The target is an ACT domain-containing protein from a Gemmatimonadota bacterium.

Target sequence: MKDCSIQLTNKPGDLARVAQALARRGVNIKALAALSIRGEAVARILPDDIVVARSALEAANIRFTESEVHIVLLENKAGVLANVTNRLGDAGIDLEAIYVTGVADDLVELAIVSDNPKKAKKILEEF

Starting binder: SPYEAVAEIEKKKDKAFAVVGKDGPDGPITEERARKVVEANASLFGVDLTEEEIQAFVDLSLELS

Every structure and binding outcome here is a prediction, and nothing has been measured.

## Step 1: A7L+V19H

With A7L+V19H, the binder is predicted to bind more weakly. His19, on the binder's strand, lies against target Ala31 and Leu32 and hydrogen-bonds to the backbone of Leu32 and Val100. Leu7 finds no steady partner, and binder Glu10 loses target Gly13. Histidine may be too bulky or polar here, though either edit could be responsible. The starting design remains the baseline.

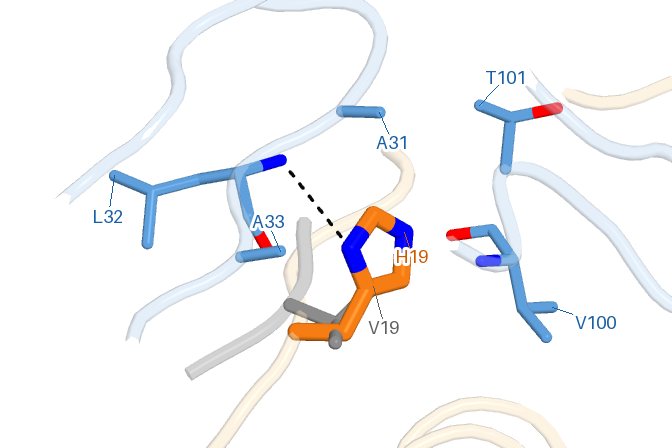
V19H near target Ala31, Leu32 and Val100, with the old side chain gray, the new one orange and target residues blue. The close-ups each come from a single predicted structure, whose polar contacts are dashed; a bond that most other predictions lack is treated as absent in the text.

## Step 2: V6Q+V37I

V6Q+V37I is strongly disfavored by the calculation and is dropped. In the baseline, binder Val6 grazes target Leu15 and binder Val37 rests on target Gly102. The variant cannot be placed reliably, so its contacts cannot show which edit is at fault.

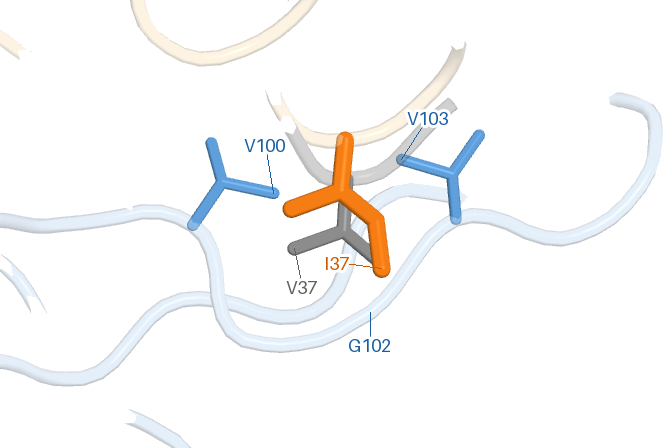
V37I beside target Val100, Gly102 and Val103.

## Step 3: E10M+L60K

Computed binding falls sharply with E10M+L60K, leaving no dependable pose. The pair removes Glu10's hydrogen bonds to the target backbone from Gly13 to Leu15, and puts a charge where Leu60 covered target Ala19. The two effects cannot be separated, and neither edit is kept.

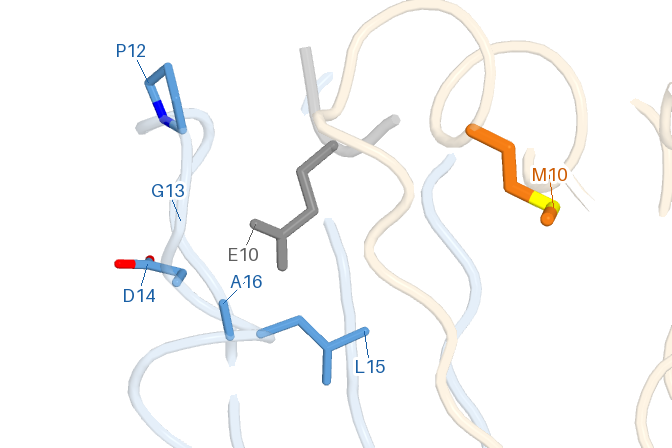
E10M near target Gly13, Asp14 and Leu15, with the variant laid onto the baseline pose.

## Step 4: P25L+R33N

P25L+R33N is predicted to bind more tightly and becomes the baseline. Pro25, in a binder loop, had no lasting contact, whereas Leu25 reaches target Leu73, Gly102, Val103, Ala104 and Glu109. Asn33 only brushes target Val103, as the arginine did. Binder Phe17 also gains a backbone hydrogen bond with target Ala34. Covering a largely nonpolar patch with leucine is a plausible explanation, although the edits are not tested apart.

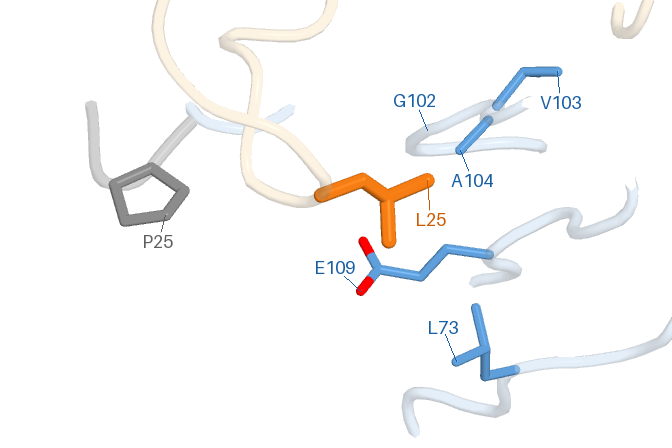
P25L against target Leu73, Val103 and Glu109, with the old binder laid onto the new pose.

## Step 5: V6A+L25V

V6A+L25V is expected to hurt badly, and the baseline stands. No trustworthy pose emerges. Both side chains shrink: valine may be too short for the patch Leu25 covered, while alanine may loosen the binder's first helix near target Leu15 and Ala16.

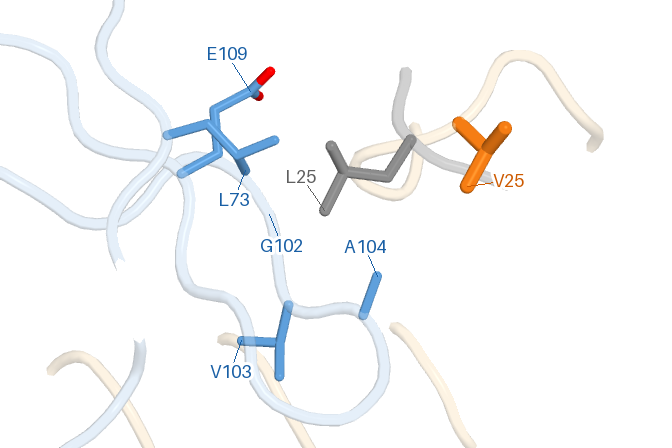
L25V near target Leu73, Val103 and Glu109.

## Step 6: Y3R+F17I

The binder is predicted to bind worse with Y3R+F17I, so both edits are set aside. Tyr3 lay across target Ala16, Ala19 and Gln20, but Arg3 keeps only Gln20. Ile17 hardly reaches target Leu15 and Ala34, and lacks Phe17's backbone bond to Ala34. Broad aromatic rings seem to cover these surfaces better.

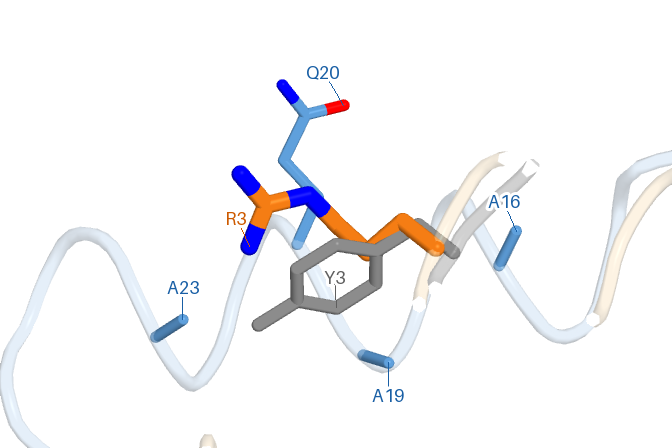
Y3R beside target Ala16, Ala19 and Gln20.

## Step 7: A7L+A18P

Computed binding goes down with A7L+A18P, and the baseline is unchanged. Leu7 reaches target Pro12, but Pro18 keeps only a faint touch on target Ala34, where alanine also skimmed Leu15, Leu32 and Ala33. Proline has no backbone NH and fits poorly in strands, so it may distort this one, though Leu7 could contribute.

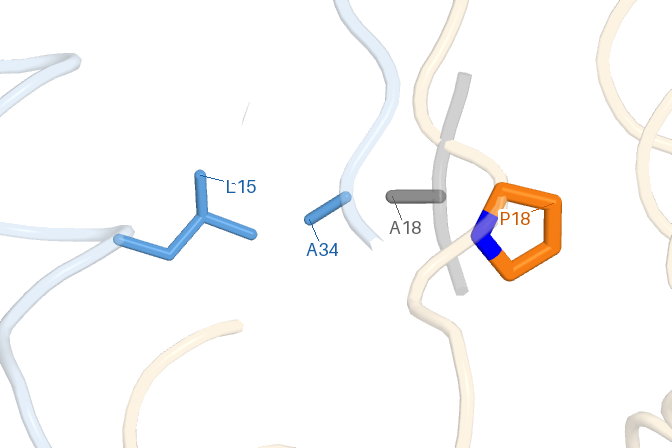
A18P near target Leu15 and Ala34.

## Step 8: L44Y

L44Y alone is predicted to bind far more weakly and is discarded. Leu44, on the binder's second helix, sits against target Ile98 and Tyr99. Tyrosine instead meets target Leu81, Val100, Val108 and Leu110. Its larger ring and polar hydroxyl may fit badly among these nonpolar residues, so reaching new neighbors need not be an advantage.

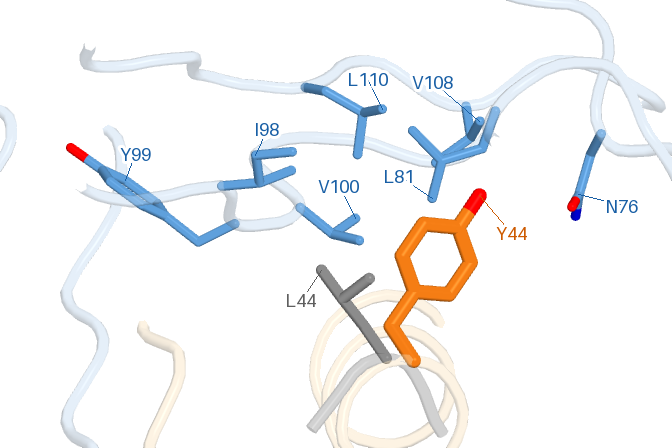
L44Y among target Leu81, Ile98, Tyr99, Val100, Val108 and Leu110.

## Step 9: V19E

The calculation heavily disfavors V19E, which is not kept. Val19 rests on target Leu32, and with glutamate the binder has no reliable placement. Burying a charge is probably costly here. Together with the histidine variant in step 1, this suggests a preference for a compact nonpolar residue.

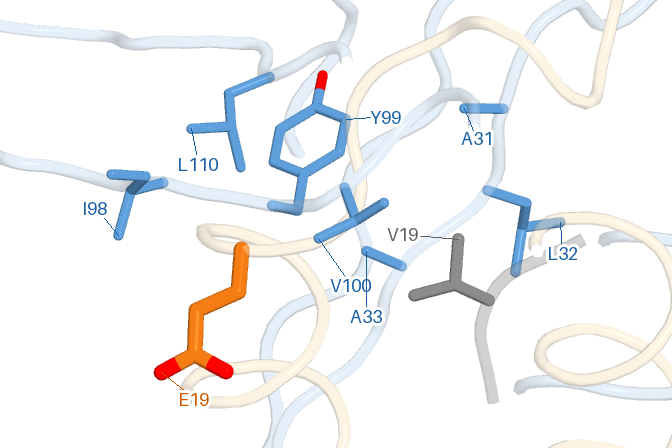
V19E near target Leu32, Ile98 and Val100, with the variant laid onto the baseline pose.

## Step 10: A7V

A7V leaves predicted binding about the same. Valine makes firmer contact with target Gly13, and binder Val6 settles on target Leu15. However, binder Tyr3 loses target Ala16, and binder Phe17 loses its backbone bond to target Ala34. The gains and losses appear to cancel, and Ala7 stays.

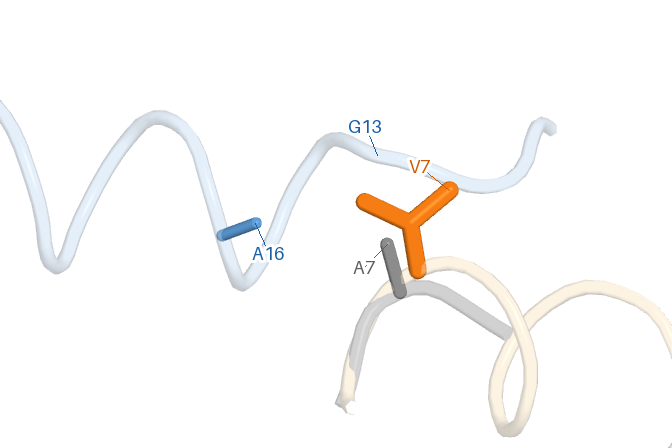
A7V beside target Gly13 and Ala16.

## Step 11: N41A

Computed binding drops steeply with N41A, so the asparagine is retained. Asn41, on the second helix, both touches target Val100 and hydrogen-bonds to its backbone. Alanine has no side-chain group to form that bond, and the pose becomes uncertain. The amide probably anchors the helix by satisfying an exposed strand backbone.

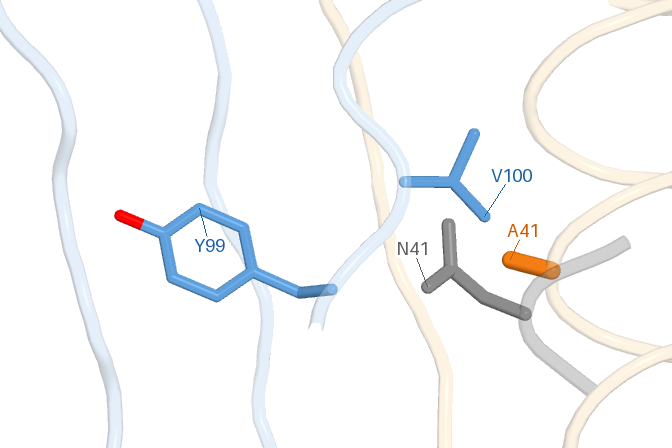
N41A next to target Tyr99 and Val100.

## Step 12: E10Q+V20Y

E10Q+V20Y is expected to hurt and is left behind. Gln10 merely grazes target Leu8, giving up glutamate's bonds to the target backbone from Gly13 to Ala16. Tyr20 keeps the backbone pairing with target Leu32 and adds contact with Ile29. Losing the bonds without a substitute may be the cost, but the bulky tyrosine could also matter.

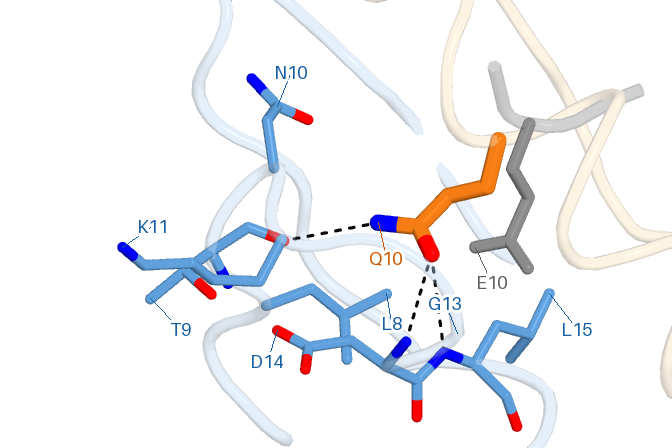
E10Q near target Leu8, Gly13, Asp14 and Leu15.

## Step 13: V6I

V6I makes no real difference to computed binding. Isoleucine presses on target Leu15, which valine only skimmed, yet the extra contact brings no clear benefit. The position apparently tolerates a slightly larger nonpolar residue, and the baseline keeps Val6.

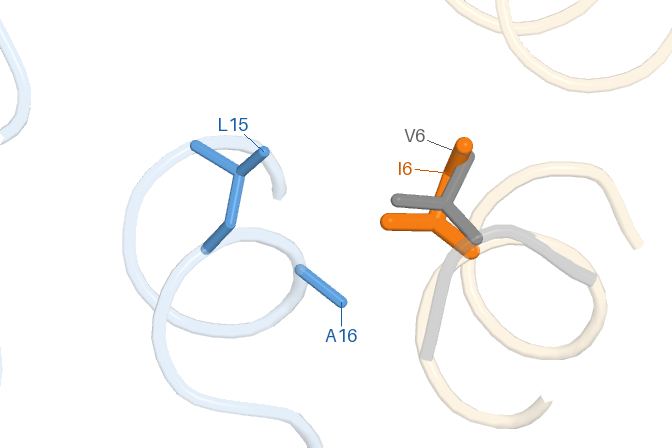
V6I beside target Leu15 and Ala16.

## Step 14: F57L

F57L is favored by the calculation and joins the baseline. Neither residue, on the binder's third helix, steadily touches the target. Elsewhere, binder Leu64 gains target Leu32, while binder Glu10 loses its contacts with target Gly13, Asp14 and Ala16. The contacts do not readily explain the gain, which may come from repacking within the binder.

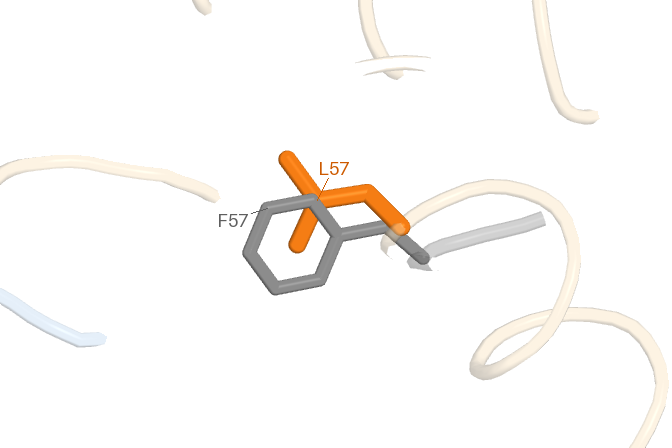
F57L, with no target residue close enough to be drawn.

## Step 15: A18V

With A18V, the design is predicted to bind worse, so Ala18 stays. Valine keeps alanine's contact with target Ala33 and adds Tyr99, and binder Phe45 gains target Leu35. But binder Ala16, Leu25 and Leu44 lose target Leu35, Leu107 and Ile98, respectively. Even this modest extra bulk may wedge neighboring surfaces apart.

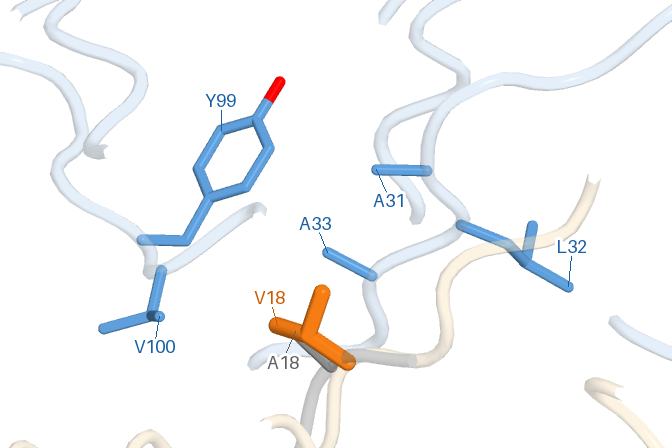
A18V against target Ala33 and Tyr99.

## Step 16: A18R

A18R is predicted to bind much more weakly and is dropped. It places a long, charged side chain where a methyl group met target Ala33, and no credible pose results. This fits the idea of a tight, nonpolar space.

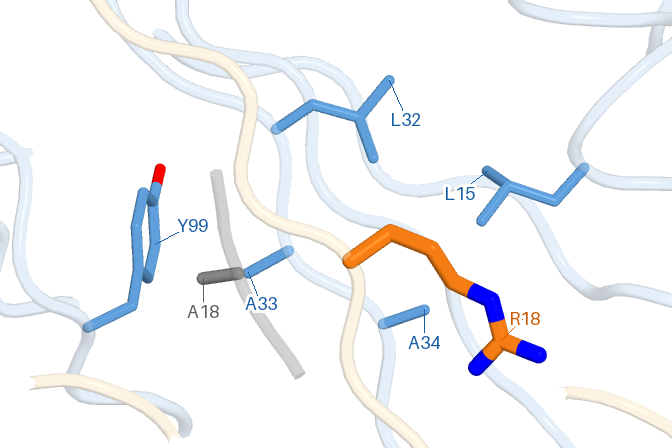
A18R near target Leu32, Ala33 and Tyr99.

## Step 17: A18G+L64R

Computed binding goes down with A18G+L64R, and the baseline holds. Gly18 scarcely touches target Ala33, and Arg64 abandons the contacts leucine made with target Ile29 and Leu32. Binder Asp23 gains a hydrogen bond to target Asn28 but approaches the like-charged Asp48. Both edits remove nonpolar contact, so either may account for the loss.

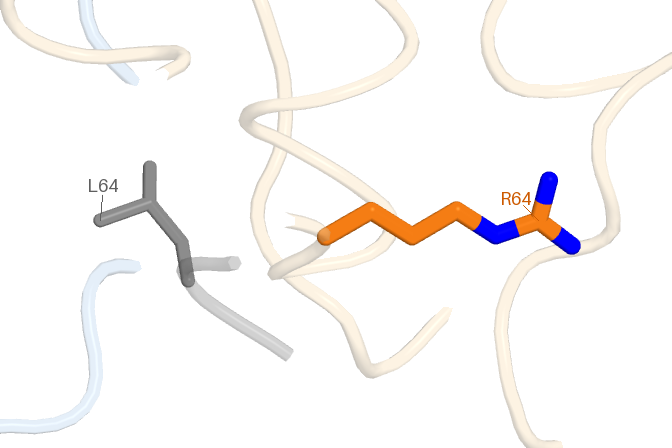
L64R, with the old binder laid onto the new pose and no target residue close enough to be drawn.

## Step 18: E10L

E10L is predicted to bind better and is carried forward. Glutamate touched target Leu15 and bonded to its backbone. Leucine instead rests on target Ala34, with a backbone hydrogen bond to Ser36. Binder Lys12 also bonds to target Ser36, while binder Tyr3 and Phe17 gain target Leu15 and Leu32, respectively. Some contacts go, including binder Asp14's bond to target Arg38.

The binder seems to settle more closely along the target strand. Glutamate is thus replaceable, and the loss in step 3 may reflect L60K or a poorer fit of methionine.

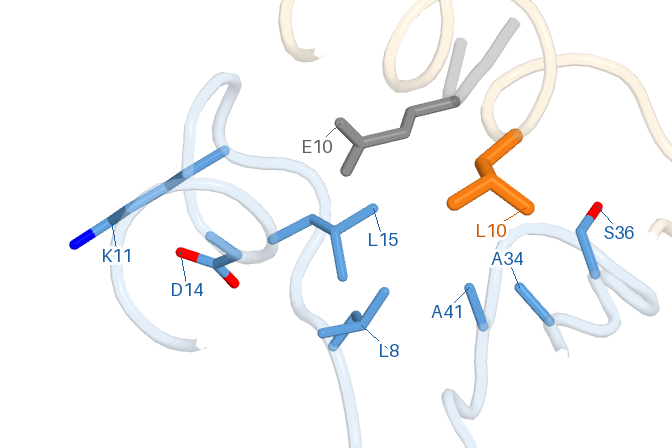
E10L near target Leu15, Ala34 and Ser36.

## Step 19: E4A+V37I

Computed binding goes up with E4A+V37I, and both edits are kept. Position 4 has no steady target contact before or after. Ile37 lies on target Gly102 and Val103, where valine met Val100 and Gly102. Binder Asp23 gains a bond to the target's Val103 backbone, while binder Lys22 loses target Asn28 and Ile29. Neither edit can take sole credit, but isoleucine's presence here makes V6Q the likelier cause of the loss in step 2.

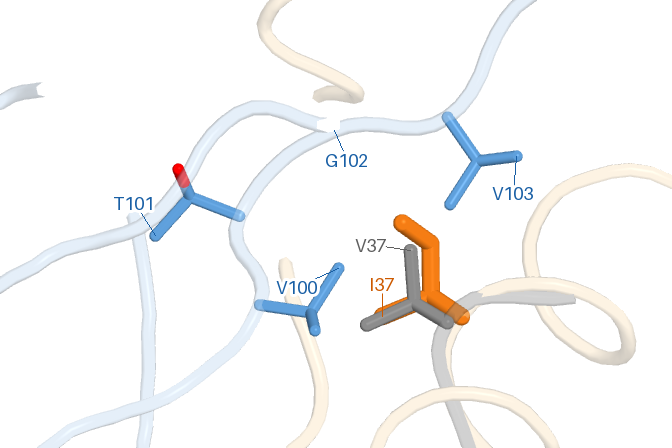
V37I beside target Val100, Gly102 and Val103.

## What the predictions favor

The best design carries E4A+E10L+P25L+R33N+V37I+F57L. It is predicted to bind far more tightly than the start, with a confidently modelled interface.

Final binder: SPYAAVAEILKKKDKAFAVVGKDGLDGPITEENARKIVEANASLFGVDLTEEEIQALVDLSLELS

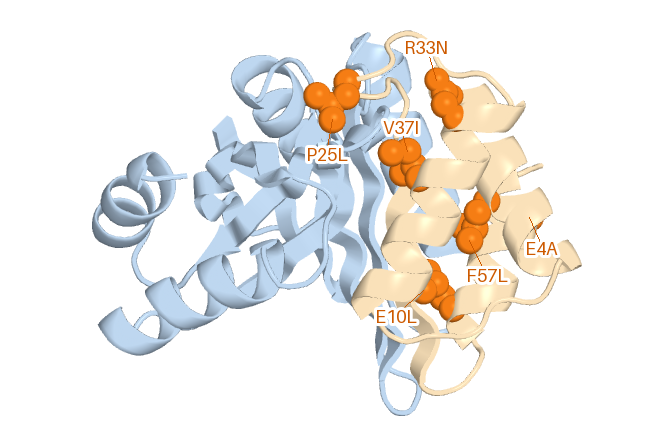
The final complex, with the target pale blue, the binder pale orange and side chains that differ from the start as orange spheres.

The predictions favor a binder strand that pairs with the target backbone between Lys30 and Ser36. Along that strand, they prefer alanine at binder position 18 and a compact nonpolar residue such as valine at 19. Aromatic residues at binder positions 3 and 17 appear to suit the target's Leu15 to Ala19 helix and its Leu32 and Ala34, respectively, with binder Leu10 also covering Ala34.

The target's stretch from Ile98 to Val103 forms the other main surface. It favors binder Asn41 for the bond to Val100's backbone, and leucine at binder position 44 against Ile98 and Tyr99. Binder Leu25 and Ile37 cover target Gly102 and Val103, though each arrived with a second edit. Away from the interface, leucine is preferred to phenylalanine at binder position 57.

The calculations advise against extra bulk at binder position 18, charge at 18 or 19, tyrosine at 44 and removing the amide at 41. Less certainly, they disfavor proline or glycine at 18, glutamine at 6, shortening Leu25, and charged replacements for Tyr3, Leu60 or Leu64.